Researcher: The site on this resolvase/invertase-type recombinase catalytic domain-containing protein from Rhodobacterales mixes hydrophobic and charged side chains across helices and loops. How does a nanobody cover the former without burying the latter unpaired?

The target sequence is MIAALYLRSAVSDDDAIAEQRRLCTDYAEARGWRILDVIVDNGVGGIGVARGLTVLRDRIANGDAQAIIATDLARISRDPCHAHAFARFCRQHGADLCIVEHPIGLDTLLDLTDSVADYDKLYAERKNRL

The starting nanobody is QVQLVESGGGLVQAGGSLRLSCAASGFTFKESVVHWYRQAPGKEREWVAAIIVLLDFKHYADSVKGRFTISRDNAKNTVYLQMNSLKPEDTAVYYCNVLAFPGGRRVGEYWGQGTQVTVSA

Predicted starting complex, target first:
């Protein structure tokens, strides 16, 4: 298994990044996985465009990485729609998304994030009241 | 047998705070997604906040972001909604909605009875 690590801190914080790197590296090493890339967004918020996520998507789409490792789902995004879309992108390309703090299967992660991303129904209702 | 007990509602002045609780029995709350909804008289039910309990993953409606905080206590099988900087517009009956995912698949949806929150000017 070839993995990429994704590390992010909303404020520039080298210690937070180092701790995430340690946890994600330990996860991969415990499984005998090779780490292809360590992608870091230090000082980048969890809402909006994260440049490291674009690199990560390219690694997944090209088949270079077969697993993505992050400490928790909020590293990927604090937006449930974006988190769900990223998990779906991984499944579509045959890649796994591994959450170190709460190991769960990708299908379970998709079901849980979909239930929160269902706010699209509520959002559409608010738009229709204009 | 699943039961949800909401509590913590009441009357408060604008700018004040309340903490709502949603306590569950009869299932493992840890494998749940919990939503808070509210409904003011004569208005449609409005989504307020959600937590994926297992992941401690939280999301908020724009109208409450920065003022409300959803949290969990797995030992007490309880989810909280901390409401700060309350406004008269926050006056509503607040409902806890629980989606149960035992073994990772959705098998149930449960609603609390509601708790009244009244914010005076």
């Amino acid at each position: 298994m070839i993995a990429a690590l994704y590390l992010r801190s909303a404020v520039s914080d080298d210690d937070a990044i180092a701790e995430q790197r340690r946890l994600c590296t330990d996860y991969a090493e415990a499984r005998g996985w090779r780490i292809l890339d360590v992608i870091v967004d230090n000082g980048v918020g969890g809402i909006g465009v994260a440049r490291g996520l674009t690199v990560l998507r390219d690694r997944i789409a090209n088949g270079d990485a077969q697993a993505i490792i992050a400490t928790d789902l909020a590293r990927i995004s604090r937006d449930p729609c974006h988190a769900h879309a990223f998990a779906r992108f991984c499944r579509q390309h045959g890649a796994d998304l591994c959450i170190v703090e709460h190991p769960i299967g990708l299908d379970t992660l998709l079901d849980l994030t979909d239930s929160v991303a269902d706010y699209d129904k509520l959002y559409a209702e608010r738009k229709n009241r204009l | 047998q699943v039961q949800l007990v909401e509590s913590g509602g009441g009357l408060v002045q604008a700018g004040g705070s309340l903490r709502l609780s949603c306590a569950a029995s009869g299932f493992t709350f840890k494998e749940s997604v919990v939503h808070w909804y509210r409904q003011a008289p004569g208005k449609e039910r409005e989504w307020v906040a959600a937590i994926i309990v297992l992941l401690d993953f939280k999301h908020y409606a724009d109208s409450v972001k920065g003022r409300f905080t959803i949290s969990r206590d797995n030992a007490k099988n309880t989810v909280y909604l901390q409401m700060n900087s309350l406004k008269p517009e926050d006056t509503a009956v607040y409902y806890c909605n629980v989606l149960a995912f035992p073994g990772g698949r959705r098998v149930g949806e449960y609603w609390g009875q509601g708790t009244q929150v009244t914010v005076s000017a």

Modeller: Every structure, and every gain, loss or lack of change, is a computed estimate rather than a measurement. Numbering is sequential along each chain, and all replacements are in the binder.

Researcher: The first round combines L54W, H59M and N97Y. In CDR2, L54 touches target I104 and hydrogen-bonds through its backbone to target H102, while H59 meets target P80 and Y119. N97, in CDR3, has no stable contact. What happens?

Modeller: Predicted binding is stronger, and this becomes the parent sequence. W54 keeps both interactions and adds a hydrogen bond to the target's P103 backbone, plausibly through its indole NH. M59 lies against target P80 and V116, Y97 finds no steady partner, and binder Y37 hydrogen-bonds to target Y119. No single replacement can take the credit.

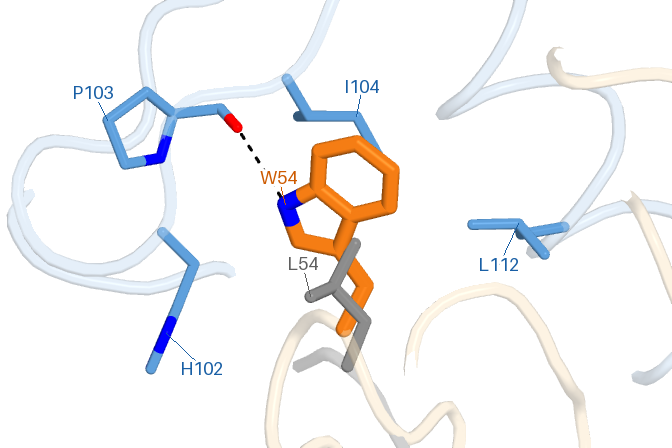
L54W is shown beside target H102, P103, I104 and L112, with the old side chain gray, the new one orange and the target blue. The close-ups each come from a single predicted structure, whose polar contacts are dashed; the text goes by what most predictions agree on, which may be fewer bonds.

Researcher: What about V33K in CDR1, where valine grazes target L112, S115 and V116?

Modeller: It is expected to reduce affinity greatly, and no reliable pose emerges. A long, charged lysine probably fits poorly against this largely nonpolar helix face.

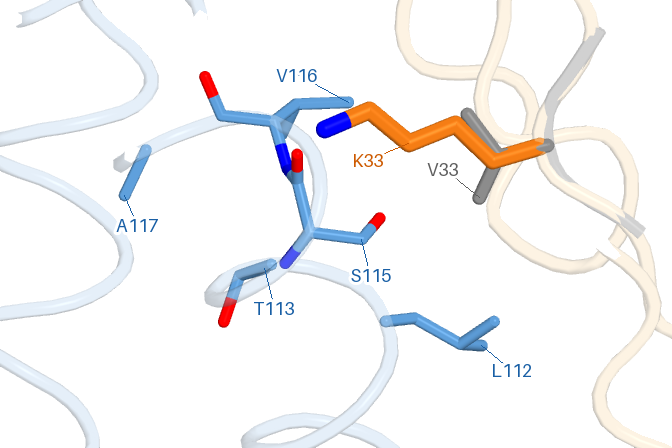
V33K is overlaid on the parent's pose near target L112, S115 and V116.

Researcher: Next come W54Q and F101R. W54 engages target H102, P103 and I104, and CDR3's F101 rests on target D111, L112 and S115.

Modeller: Predicted binding weakens. The pose shifts, Q54 keeps only target I104, R101 has no lasting contact, and binder H35 and Y37 lose target Y119. Giving up two aromatic surfaces may be the cause, and arginine forms no compensating salt bridge with target D111.

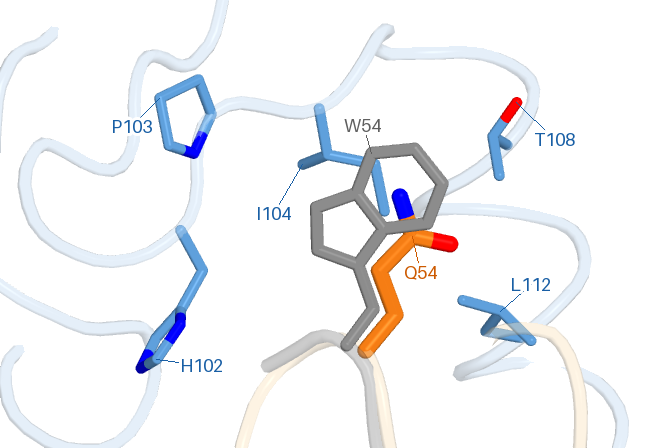
W54Q appears with target H102, P103, I104, T108 and L112.

Researcher: Binder L55 now sits against target I104 and L109. How does L55N fare?

Modeller: Predicted binding is far weaker, with the placement uncertain. Asparagine is near leucine in size, so the likely problem is a polar amide between hydrophobic neighbours.

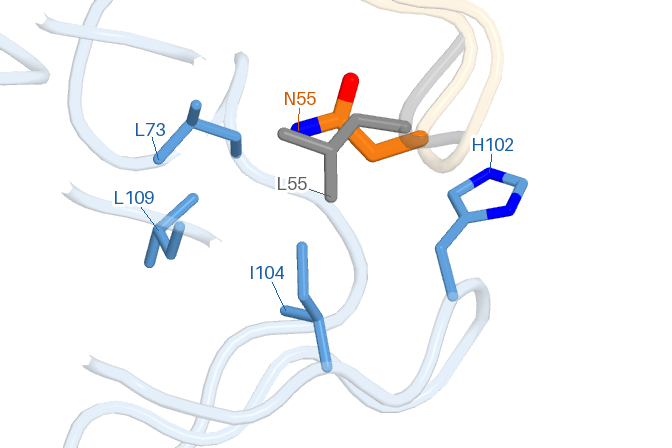
L55N is overlaid on the parent's pose near target I104 and L109.

Researcher: And L55V at that same spot, with E109D in CDR3, where the glutamate has no steady partner?

Modeller: The pair is expected to enhance affinity and is carried forward. V55 touches target H102, I104 and L109, so a smaller hydrophobe seems sufficient, though its effect is inseparable from that of binder D109, which stays unengaged. W54 gains target T108, binder D56 touches target H102, and binder R72 hydrogen-bonds to that histidine. Y37 loses target Y119.

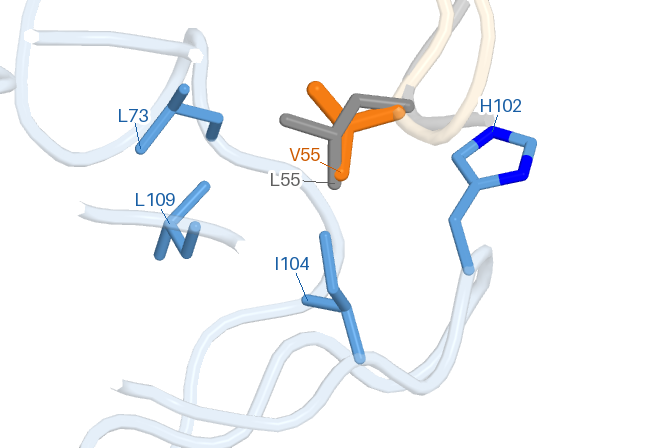
L55V is shown among target L73, H102, I104 and L109.

Researcher: A100 in CDR3 makes no regular contact with the target. What does A100V do?

Modeller: Predicted binding strengthens, so V100 joins the parent sequence. It has no stable contact either, but W54 gains target L112 while R72 loses its hydrogen bond. Valine may steady the loop, although the contacts alone don't explain the gain.

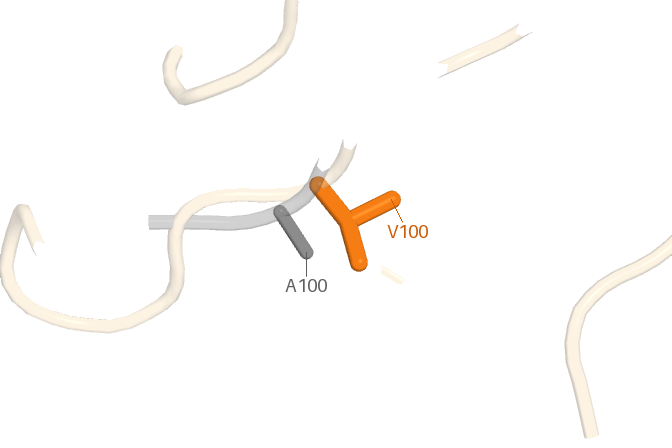
A100V is shown with no target residue close enough to draw.

Researcher: S32 in CDR1 also lacks a steady contact. What follows from S32G?

Modeller: A large reduction in affinity is expected, and the binder has no dependable pose. No lost side-chain contact accounts for it; glycine may make the loop too flexible.

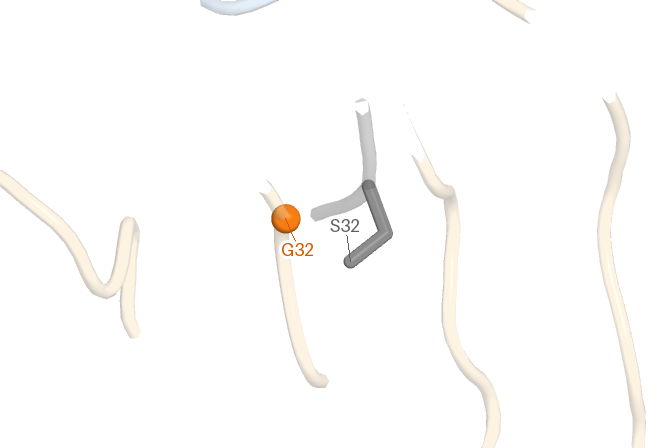
S32G is shown with no target residue within drawing range.

Researcher: Take W54A, V55S and D109Y together. W54 spans target P103, I104, T108 and L112, V55 meets target H102, I104 and L109, and binder D109 is unengaged.

Modeller: Predicted binding is much weaker, and the docking is unresolved. Stripping hydrophobic surface from adjacent CDR2 positions is a plausible cause, but the tyrosine could contribute.

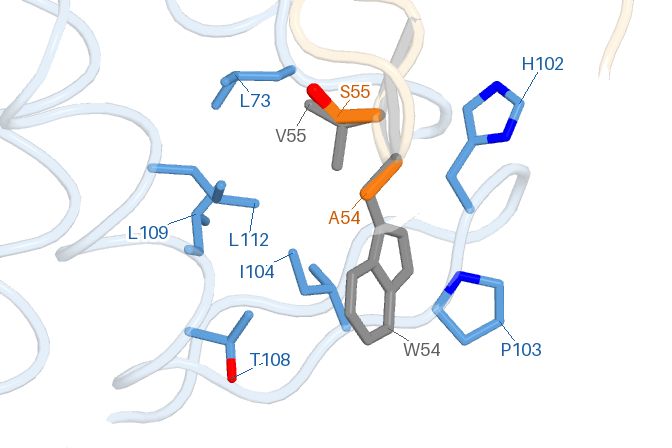
W54A and V55S are overlaid on the parent's pose near target P103, I104, L109 and L112.

Researcher: How about L99M, where the CDR3 leucine only brushes target S115?

Modeller: This is expected to reduce affinity sharply, leaving no trustworthy pose. So faint a contact explains little. Leucine's branched shape may support the loop better than flexible methionine.

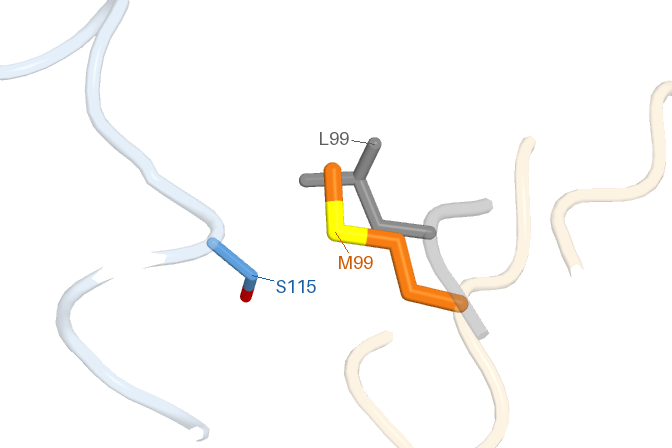
L99M appears beside target S115.

Researcher: Now K30R accompanies S32G. Neither original CDR1 residue holds a contact.

Modeller: Predicted binding is far weaker. R30 remains unengaged and G32 skims target L112, while W54 loses that leucine and binder F57 loses target A83. Since S32G alone has a similar predicted cost, glycine is the likelier cause.

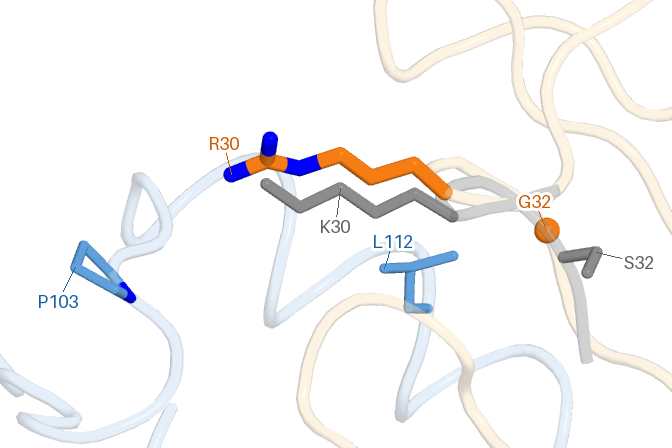
S32G and K30R are shown with target P103 and L112.

Researcher: F57 in CDR2 lies against target L73, A74, S77, R78, P80 and A83. What comes of F57M?

Modeller: Expected affinity falls steeply. M57 keeps only target L73, R78 and P80, suggesting that this recess needs the breadth of a ring as well as hydrophobicity.

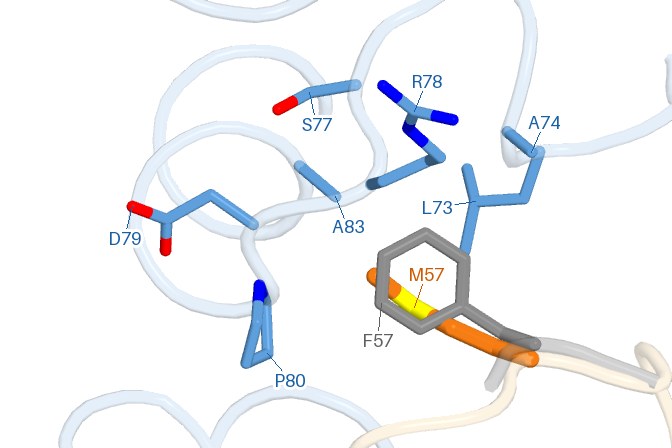
F57M is shown among target L73, A74, S77, R78, P80 and A83.

Researcher: M59H restores the starting histidine where methionine touches target P80 and V116. It comes with G104R, at a CDR3 glycine just reaching target T108 and D111.

Modeller: Together they are expected to reduce affinity greatly, with no convincing pose. Arginine may crowd the target helix, or histidine may suit the nonpolar patch less well; this round cannot separate them.

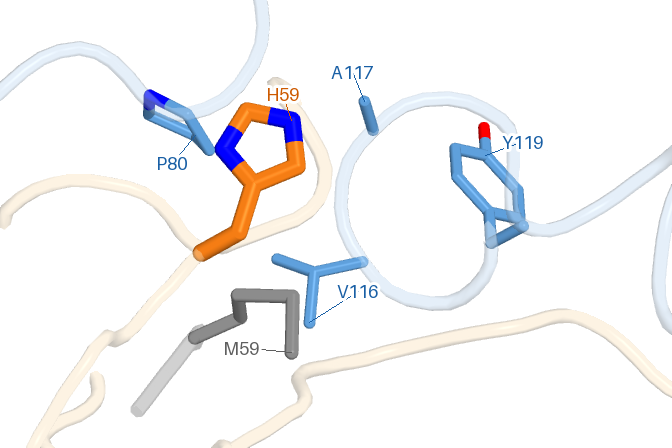
M59H appears beside target P80, V116, A117 and Y119.

Researcher: What of L99Q with F101L? L99 lightly touches target S115, and F101 covers target L112 and S115.

Modeller: Predicted binding is much weaker, and the arrangement cannot be trusted. Glutamine may unsettle CDR3, as methionine might at that position, while leucine offers less flat surface than phenylalanine.

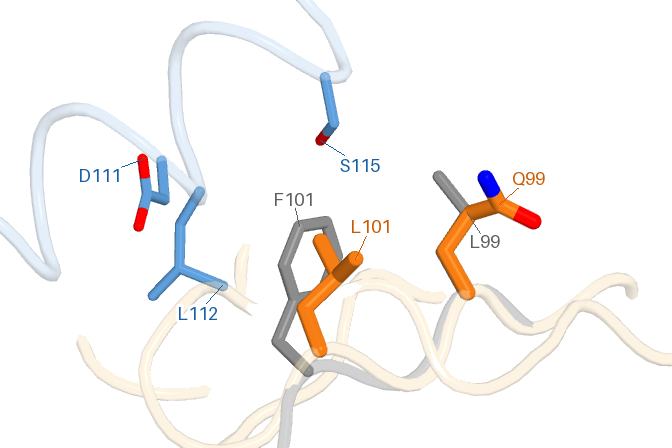
F101L and L99Q are overlaid on the parent's pose near target D111, L112 and S115.

Researcher: Consider D56V and F101Y. CDR2's D56 touches target H102, and F101 has the same two partners.

Modeller: These are expected to reduce affinity. Both new residues retain the old contacts, V55 loses target H102, and Y37 gains target R126. Removing a carboxylate beside histidine or adding a hydroxyl beside leucine could be costly, but the contacts don't settle it.

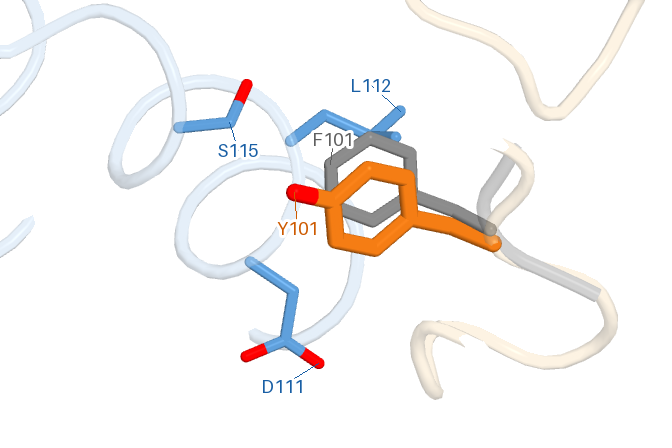
F101Y is shown against target D111, L112 and S115.

Researcher: Then I52F, D56G and F101L? CDR2's I52 nestles against target L112, T113 and V116, D56 against target H102, and F101 against target L112 and S115.

Modeller: Predicted binding is far weaker, without a credible pose. Phenylalanine might overfill the space at 52, glycine might loosen CDR2, and leucine might cover less helix. None is isolated.

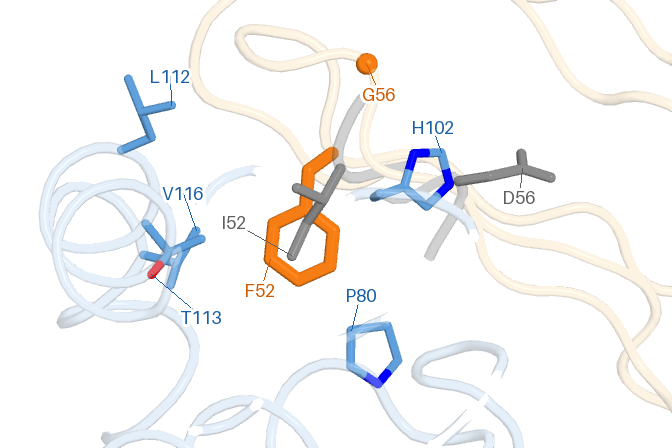
I52F and D56G appear with target P80, H102, L112, T113 and V116.

Researcher: What about D56E, lengthening the acid beside target H102, with D109Y at the unengaged CDR3 position?

Modeller: A large loss of affinity is expected, and the pose is undetermined. Glutamate's extra reach may fit badly, but D109Y also appears in another much weaker prediction, so either could be responsible.

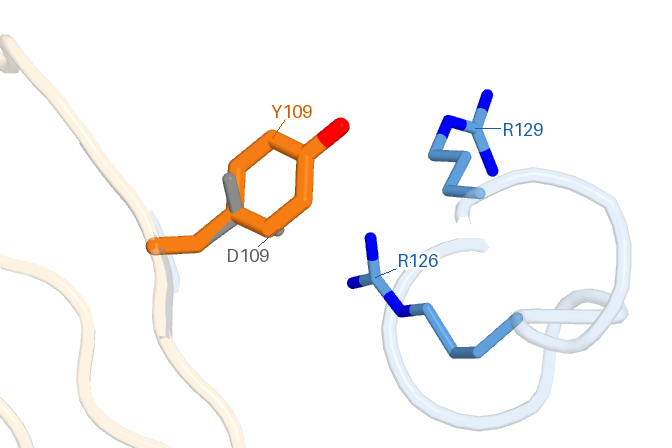
D109Y is overlaid on the parent's pose near target R126 and R129.

Researcher: Which design is best overall?

Modeller: The parent sequence carrying L54W, L55V, H59M, N97Y, A100V and E109D. Its modelled interface is confident, and its predicted binding is far stronger than the start's.

Its sequence is QVQLVESGGGLVQAGGSLRLSCAASGFTFKESVVHWYRQAPGKEREWVAAIIVWVDFKMYADSVKGRFTISRDNAKNTVYLQMNSLKPEDTAVYYCYVLVFPGGRRVGDYWGQGTQVTVSA

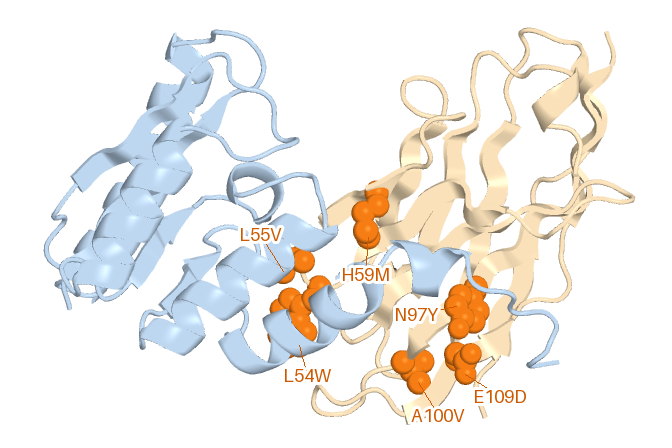
The whole final complex shows the target in pale blue, the binder in pale orange and the changed side chains as orange spheres.

Researcher: What does this target want from a binder?

Modeller: The predictions favor a mostly hydrophobic CDR2: W54 spanning target I104 and L112 and bonding to the P103 backbone, a compact aliphatic residue at 55, and a broad ring at 57 by target L73 and P80. Binder I52, M59 and F101 cover the target helix around L112 to V116, while framework W47 meets target Y119 and Y123. Binder E44 lies near target E125, a possible repulsion left untested.

They also favor keeping binder S32, D56, L99, V100 and G104, although the evidence for D56 and G104 comes only from combined replacements. They disfavor lysine at 33, polar residues at 55, glycine at 32 and loss of the ring at 57, and less certainly the loss of those at 54 and 101.